Our target is a bacterial integrase SAM-like N-terminal domain-containing protein, possibly just one domain of it, with this sequence: MNEQKQLSEVIDLWKIDKKQYVKKSSFSAYTLLIENHLLPNFGNKIAIEEADVQNFVFQKLETGLSHKTIKDILIVLKMILKFGAKNKWLQYTPFDIQFPTEREKHTIEVLTKSDQKK

We start from this 94-residue minibinder: DDDDDDDDDYRKNLRLYRRLHQMWQQVTEELQQLIAEKVGGDEEKLKKARKIFRRAYRKFKKEARKNIKKGGDISGIKKLFKKLRKKIKKLINQ

In silico complex, binder last:
């Protein structure tokens, strides 16, 4: 790592670059997620590890944010981290983030009832 | 379909995940301080330590998911922490 920057510094540079390539409404949405979620939690960090992002996700889920909103926040974070890594300002390793169980309750009962039709 | 029952189970699982991640943070902060004191500037040991922590975290995620499904049995996680401590102490003493 040749030059280290805090995430807030990488975000500033990312905004300048990204603004050229996206619709104004998309850029405004990214900025809102950055200001409300990424800067308060990661702005002063020079290293962002998967375990820290996982903890952030659990904290936001407990405040009532939806999976979709949190996944959108993570998409923006990933774009910023990839940008920072491409410019050698920080290191980025892809994250595998766990979300608590939301799917498993409805798997079995449907198969039993559909067999009755035949 | 009413999501209220799923939301209650979800919040209970979330609290369990957070508790388990707090245990991970406490153990790894303790070990990282020990590495900083004992390993100093040995870059090869520092690289090996980072790999050990990343591999352990992947296993920790799997154990945490099993623990949530089994209603809070942390025995697998305690074994993982014991193995992690042993690996780090072995690395330090090389």
């Amino acid at each position: 790592m040749n030059e280290q920057k805090q995430l807030s510094e990488v975000i500033d540079l990312w905004k300048i670059d990204k603004k050229q390539y996206v619709k104004k409404s998309s850029f405004s949405a990214y900025t809102l997620l950055i200001e409300n979620h990424l800067l308060p939690n990661f702005g002063n960090k020079i290293a962002i590890e998967e375990a820290d992002v996982q903890n952030f996700v659990f904290q936001k889920l407990e405040t009532g944010l939806s999976h979709k909103t949190i996944k959108d926040i993570l998409i923006v974070l990933k774009m910023i981290l990839k940008f920072g890594a491409k410019n050698k300002w920080l290191q980025y390793t892809p994250f595998d983030i766990q979300f608590p169980t939301e799917r498993e309750k409805h798997t079995i009962e449907v198969l039993t009832k559909s067999d009755q039709k035949k | 379909d009413d999501d209220d029952d799923d939301d209650d189970d979800y919040r209970k699982n979330l609290r369990l995940y957070r508790r388990l991640h707090q245990m991970w943070q406490q153990v790894t902060e303790e070990l990282q301080q020990l590495i900083a004191e004992k390993v100093g500037g040995d870059e090869e040991k520092l690289k090996k330590a980072r790999k050990i922590f990343r591999r352990a975290y992947r296993k920790f995620k799997k154990e945490a998911r099993k623990n949530i499904k089994k209603g809070g049995d942390i025995s697998g996680i305690k074994k993982l922490f014991k193995k992690l401590r042993k690996k780090i102490k072995k690395l330090i003493n090389q």

The site combines a helical surface of the target, running from Glu50 to His67, with a loop that includes Asp96, Gln98 and Pro100. The binder's first helix lays Tyr10, Leu14, Tyr17, Arg18 and His21 across it, around the target's Phe58 and Pro100. From its second helix, Arg54, Tyr57 and Lys61 meet an acidic area formed by the target's Glu49, Glu50 and Asp96.

All the structures and binding effects we will see are computed, and none has been measured. Each mutant is built on, and compared with, the best design so far, which we call the reference.

## Mutant 1: R18Y/K61E

With R18Y/K61E, predicted binding is much weaker. In the reference, the binder's Arg18 forms a salt bridge with the target's Glu62, while its Lys61 pairs with Glu50 and Asp96. The mutant gives up both positive charges, and no reliable bound structure emerges. Either change could be responsible, and we keep neither.

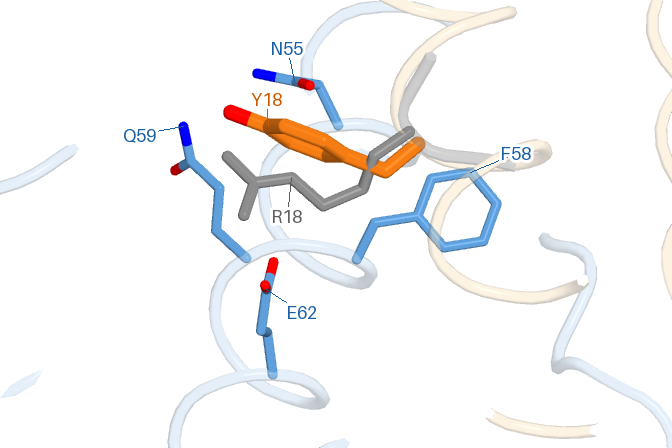
R18Y is laid onto the earlier design's pose near the target's Asn55, Phe58, Gln59 and Glu62, with the old side chain gray, the new one orange and target residues blue. In every panel, a dashed line is a polar contact in that particular model; some don't hold up in repeat predictions, and the text doesn't count them.

## Mutant 2: K61E

K61E alone is also predicted to bind far more weakly. Besides its salt bridges, the binder's Lys61 hydrogen-bonds to the backbone of the target's Asp96 and rests against Gln98. Glutamate would put a negative charge between Glu50 and Asp96, turning attraction into repulsion. That plausibly explains why the mutant finds no convincing position on the target.

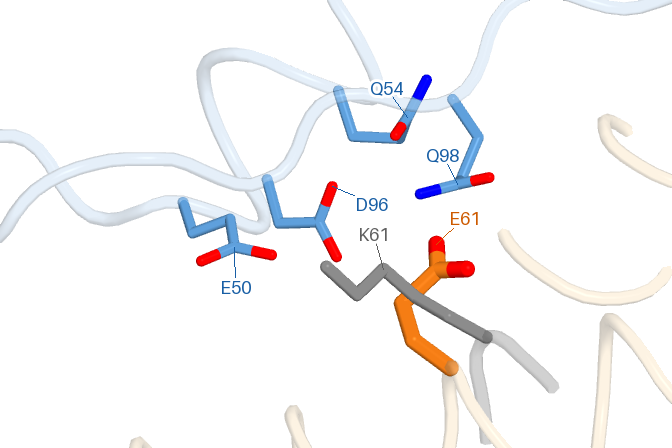
K61E is shown with the target's Glu50, Gln54, Asp96 and Gln98.

## Mutant 3: Y10F

Y10F makes predicted binding stronger. The binder's Tyr10, on the first helix, hydrogen-bonds to the target's His67 and lies against His67 and Pro100. Phenylalanine gives up the hydrogen bond, keeps that packing and also reaches Leu61. The inference is that this spot values a nonpolar ring more than a hydroxyl. This mutant becomes the reference.

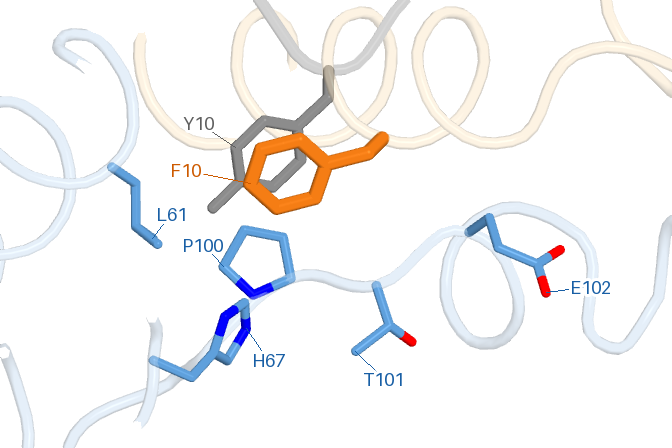
Y10F appears among the target's Leu61, His67, Pro100, Thr101 and Glu102.

## Mutant 4: R18K/H21E

For R18K/H21E, predicted binding falls sharply. In the reference, the binder's His21 donates a hydrogen bond to the backbone of the target's Ala51 and nestles against Gln54, Asn55 and Phe58. Charged glutamate cannot donate that bond, and lysine, though still positive, lacks the broad, flat tip of Arg18. With no dependable model of the complex, we cannot divide the blame.

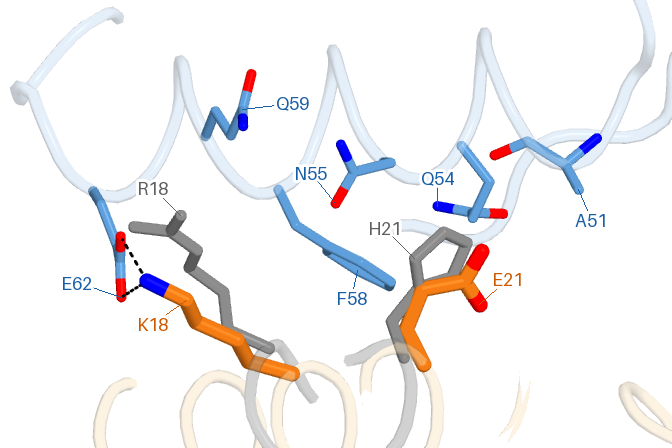
R18K/H21E is shown with the target's Ala51, Gln54, Asn55, Phe58, Gln59 and Glu62.

## Mutant 5: Y17E/K69V

The Y17E/K69V mutant is predicted to bind more weakly. The binder's Tyr17 spans the target's Phe58, Gln98 and Pro100, whereas glutamate reaches only Phe58 and Pro100. The binder shifts, its Phe10 leaves the target's His67, and its Lys61 loses a backbone hydrogen bond to Gln98. Since the binder's Lys69 only grazes the target, the lost ring is the likelier cause, though this pair cannot prove it.

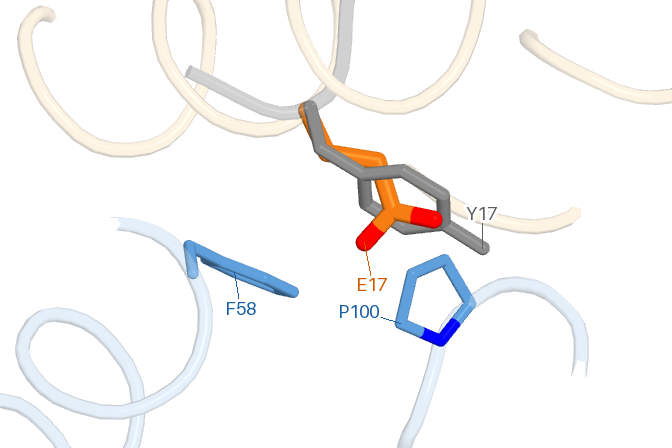
Y17E is shown by the target's Phe58 and Pro100, with the old binder laid onto the new pose.

## Mutant 6: L14Y/K69I

L14Y/K69I leaves predicted binding much weaker. The binder's Leu14 sits in the middle of the interface, surrounded by the target's Phe58, Leu61, Glu62 and Pro100. Tyrosine may simply be too large for that space, and the mutant has no well-defined placement. The change at the binder's peripheral Lys69 could also contribute.

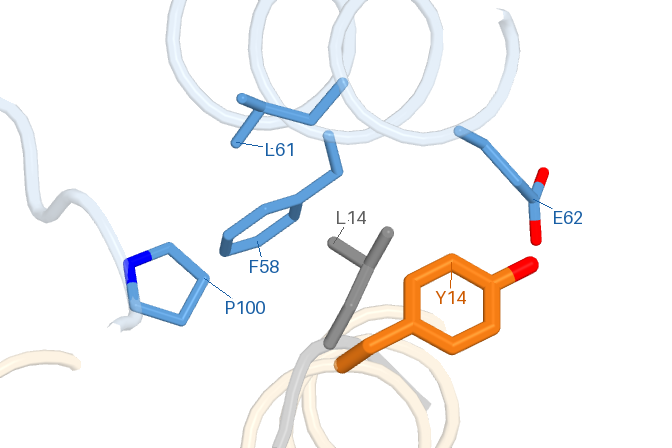
L14Y is laid onto the earlier design's pose among the target's Phe58, Leu61, Glu62 and Pro100.

## Mutant 7: Y17D

With Y17D, the binder is predicted to bind far more weakly. This time its Tyr17 is changed alone. Short, charged aspartate is a poor substitute for a ring covering the target's Phe58 and Pro100, and it is costly to shield from water. Those effects together may be why no credible complex is found.

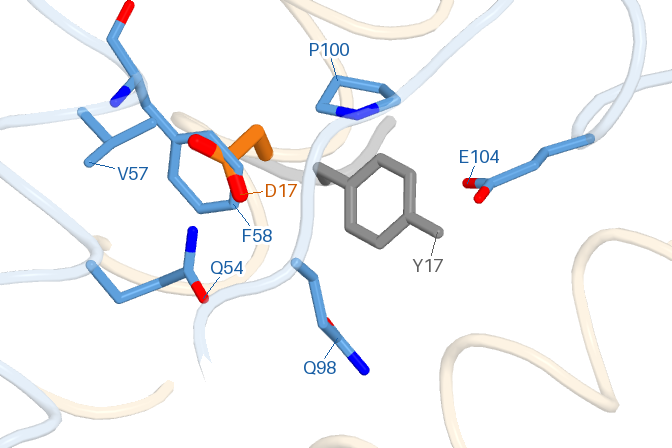
Y17D is laid onto the earlier design's pose near the target's Gln54, Val57, Phe58, Gln98, Pro100 and Glu104.

## Mutant 8: H21E

Predicted binding is far weaker for H21E by itself, and the binder's placement is uncertain. Glutamate would face the backbone carbonyl of the target's Ala51 with no hydrogen to offer, on an already acidic surface. This change is enough to account for mutant 4, so the effect of lysine at binder position 18 remains unknown.

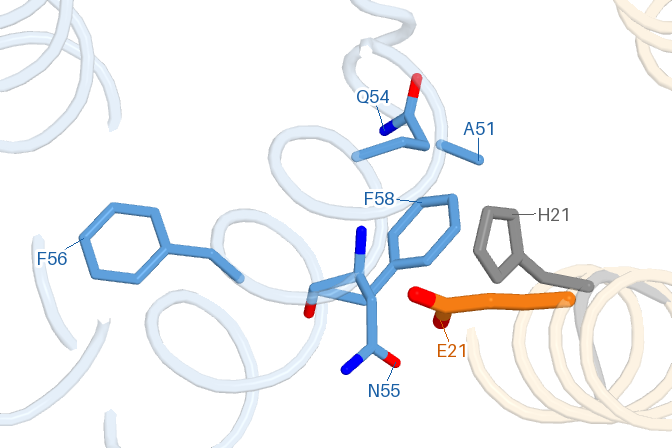
H21E is laid onto the earlier design's pose beside the target's Ala51, Gln54, Asn55, Phe56 and Phe58.

## Mutant 9: H21Y/I68V

H21Y/I68V weakens predicted binding. Tyrosine still touches the target's Ala51, Gln54 and Phe58, but loses the backbone hydrogen bond and the contact with Asn55. As the binder shifts, it gains hydrogen bonds to the target's Asp52 and Glu50, while its Tyr17 and Lys61 lose interactions with Gln98. Binder position 68 has no lasting contact either way, so the bulkier ring is our main suspect, although it is not isolated.

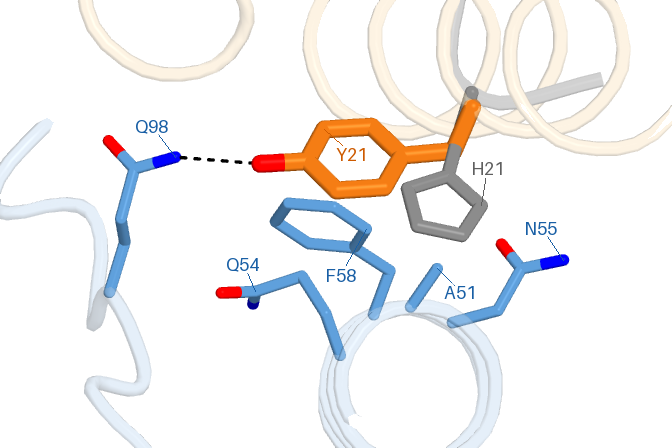
H21Y is shown with the target's Ala51, Gln54, Asn55, Phe58 and Gln98, with the old binder laid onto the new pose.

## Mutant 10: N13E/H21Q

The N13E/H21Q mutant is predicted to bind more tightly. Glutamine, a neutral donor, preserves the hydrogen bond that the binder's His21 makes to the target's Ala51 backbone. Further back along the first helix, Glu13 keeps asparagine's hydrogen bond to the backbone of the target's Thr101 and adds packing against Pro100 and Thr101. The binder also moves, bringing its Tyr57 onto the target's Gln54. We cannot credit either change alone, and both enter the reference.

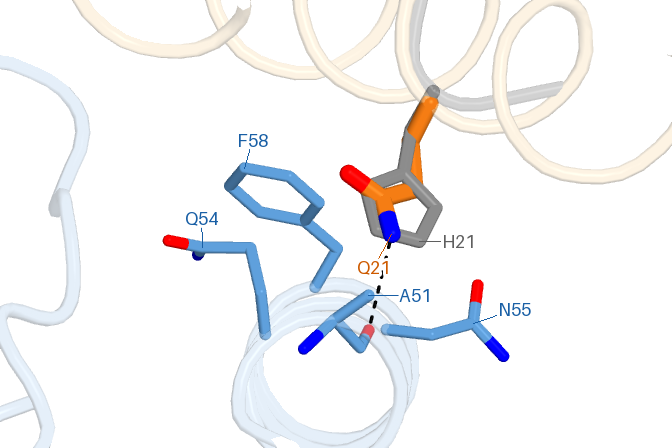
H21Q is shown with the target's Ala51, Gln54, Asn55 and Phe58, with the old binder laid onto the new pose.

## Mutant 11: D7E/Y57F

Predicted binding is stronger with D7E/Y57F. On the binder's second helix, Phe57 covers the target's Glu50, Ala51 and Gln54 just as tyrosine does, which suggests the hydroxyl is dispensable. Position 7, in a binder loop, makes no persistent contact before or after. Elsewhere, the binder's Arg18 gains a hydrogen bond to the target's Asn55, and its Lys61 loses some packing on Glu50. These contacts do not clearly explain the gain, but both changes carry forward.

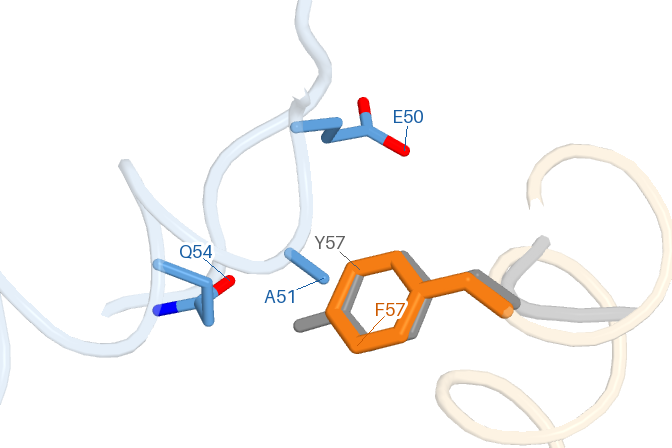
Y57F is shown against the target's Glu50, Ala51 and Gln54.

## Mutant 12: R18Y

On its own, R18Y is predicted to bind much more weakly. Here we can see what goes missing. Tyrosine still lies against the target's Phe58 and Gln59, but the salt bridge to Glu62, the packing on that residue and the hydrogen bond to Asn55 all disappear. Packing alone apparently cannot replace what arginine's charged tip supplies.

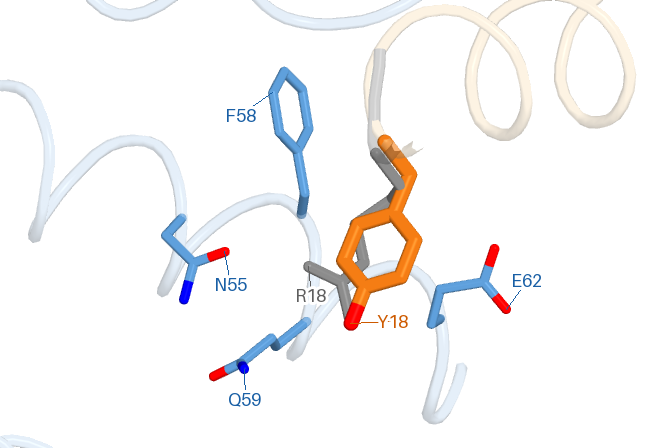
R18Y is shown with the target's Asn55, Phe58, Gln59 and Glu62.

## Mutant 13: F10L

F10L brings far weaker predicted binding. The binder's Phe10 fits against the target's Leu61, His67 and Pro100, and with leucine there the complex can no longer be modelled with confidence. Leucine is hydrophobic too, but smaller and not flat. Since both tyrosine and phenylalanine support an interface, the aromatic ring seems to be what matters.

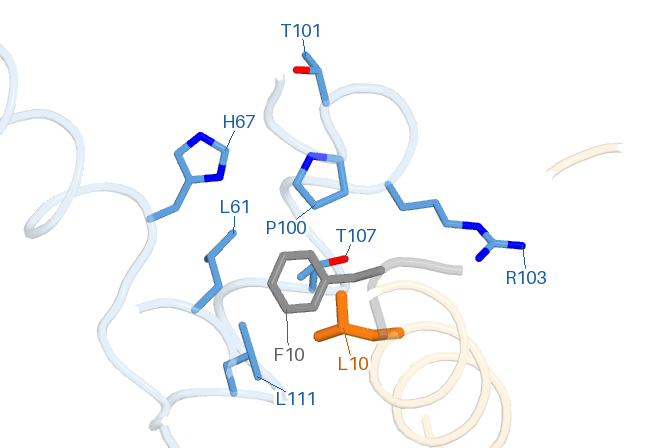
F10L appears with the target's Leu61, His67, Pro100, Thr101, Arg103, Thr107 and Leu111.

## Mutant 14: Y17N/R65N

For Y17N/R65N, predicted binding is much weaker. Asparagine is short and polar, poorly suited to the place the binder's Tyr17 occupies over the target's Phe58 and Pro100. The binder's Arg65 only brushes the target's Gln98. The lack of a trustworthy bound structure echoes Y17D and hints that charge is not the whole problem, though R65N may play a part.

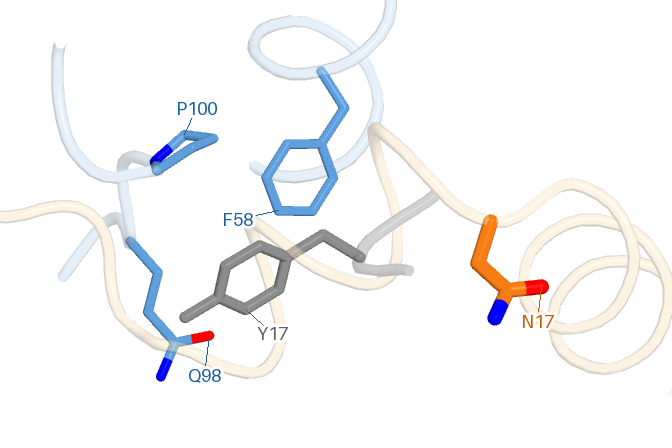
Y17N is laid onto the earlier design's pose near the target's Phe58, Gln98 and Pro100.

## Mutant 15: L20V

With L20V, the binder is predicted to bind more tightly. Neither leucine nor valine at this first-helix position stays in touch with the target. Nearby, the binder's Gln25 gains a hydrogen bond to the target's Asp52 and its Gln21 packs against Gln54, while its Arg18 lets go of Asn55. The effect is presumably indirect, perhaps through how the helix settles. Val20 joins the reference.

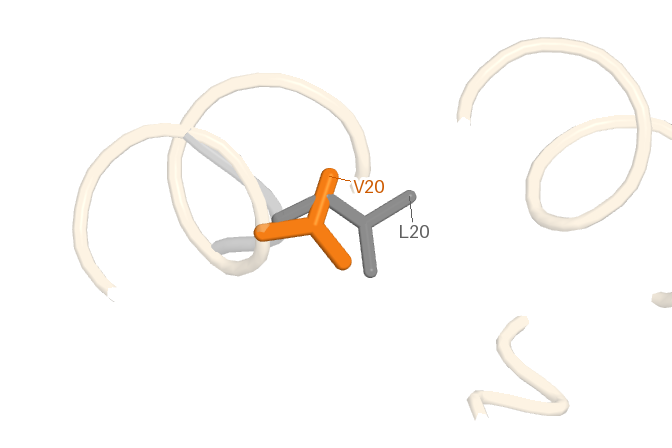
L20V is shown with no target residue close enough to be drawn.

## Mutant 16: Y17L

Y17L makes predicted binding weaker. Leucine at binder position 17 keeps contact with the target's Phe58 and Pro100 but no longer reaches Gln98. A nonpolar side chain thus seems to do part of the job, without the reach of tyrosine.

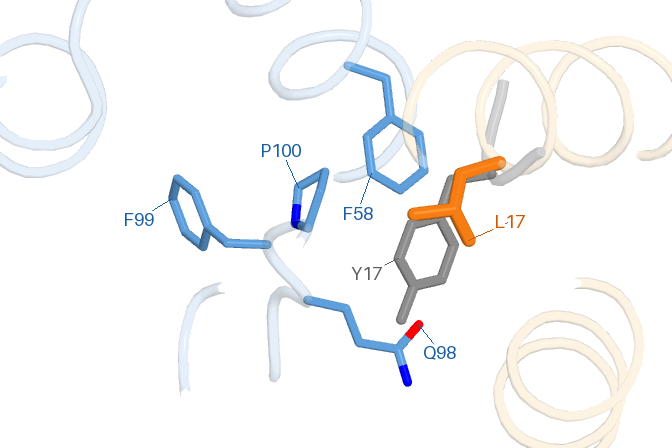
Y17L is shown with the target's Phe58, Gln98, Phe99 and Pro100.

## Mutant 17: E7D/L14I

The E7D/L14I mutant is predicted to bind far more weakly. In the current reference, the binder's Glu7 forms a salt bridge with the target's Arg103, which shorter aspartate might miss. Isoleucine branches closer to the backbone than Leu14 does and may fit badly between the target's Phe58, Leu61 and Pro100. No reliable complex results. Earlier designs form an interface with Asp7, so suspicion falls on L14I, but it is not tested alone.

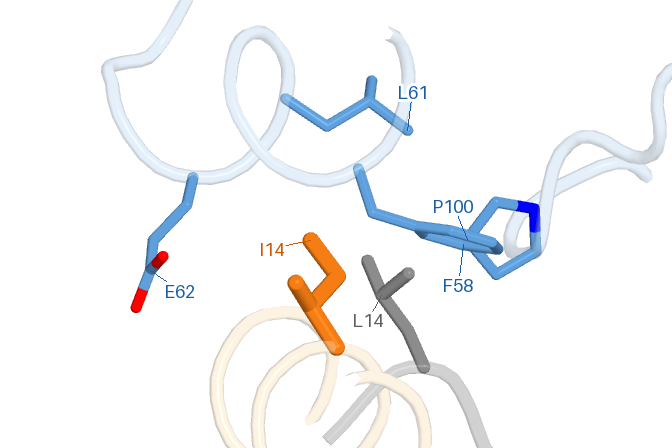
L14I is shown among the target's Phe58, Leu61, Glu62 and Pro100.

## Mutant 18: Y17A

Predicted binding is weaker with Y17A. Alanine touches only the target's Phe58, leaving Gln98 and Pro100. The binder's Phe10 also slips off the target's Leu61, though its Arg65 gains contact with Gln98. Notice that alanine costs less than aspartate does against its own reference. Leaving this space partly empty may be easier than putting a short, charged group in it.

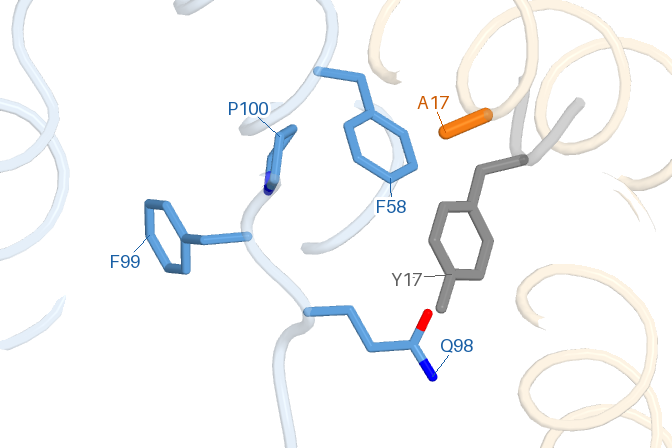
Y17A is shown with the target's Phe58, Gln98, Phe99 and Pro100.

## Mutant 19: L14K/Y17A

L14K/Y17A is predicted to bind much more weakly. Y17A alone still gives a defined interface, and adding L14K leaves none we can trust, so the further loss points to the lysine. It would bring a charge into the largely nonpolar space between the target's Phe58, Leu61 and Pro100, which nearby Glu62 apparently cannot offset.

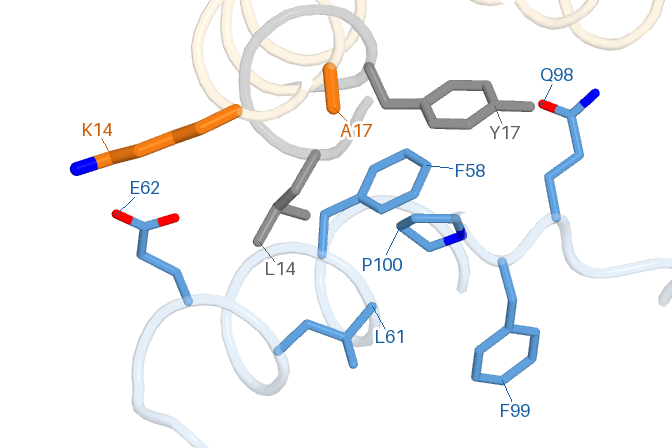
L14K/Y17A is laid onto the earlier design's pose with the target's Phe58, Leu61, Glu62, Gln98, Phe99 and Pro100.

## What this target asks of a binder

The best design overall is mutant 15, which carries D7E/Y10F/N13E/L20V/H21Q/Y57F and has this sequence: DDDDDDEDDFRKELRLYRRVQQMWQQVTEELQQLIAEKVGGDEEKLKKARKIFRRAFRKFKKEARKNIKKGGDISGIKKLFKKLRKKIKKLINQ

Its predicted binding is much stronger than that of the starting design, and its interface is modelled with confidence.

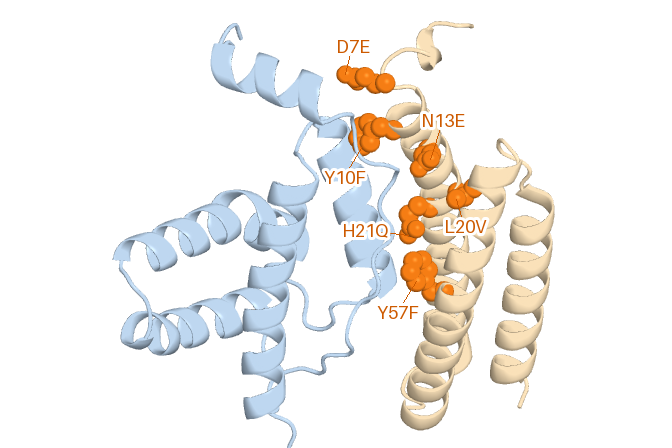
The whole final complex is shown with the target pale blue, the binder pale orange and the side chains that differ from the start as orange spheres.

The predictions favor a nonpolar center on the binder's first helix, covering the target's Phe58, Leu61 and Pro100. That means an aromatic ring at position 10, preferably phenylalanine, and tyrosine at 17, long enough to reach the target's Gln98. It also means leucine at 14, although its replacements are only tested alongside other changes.

Around that center, they favor the binder's Arg18 opposite the target's Glu62, its Lys61 between Glu50 and Asp96, and a modestly sized neutral donor such as glutamine at 21 for the Ala51 backbone. The binder's Glu7, Glu13 and Phe57 belong to favorable pairs, so their individual worth is less certain, and Val20 seems to help indirectly.

The changes the predictions advise against are negative charge at binder positions 21 and 61, trading Arg18 for a neutral ring, removing the ring at 10 or 17, and, with less certainty, altering the size, shape or charge of Leu14.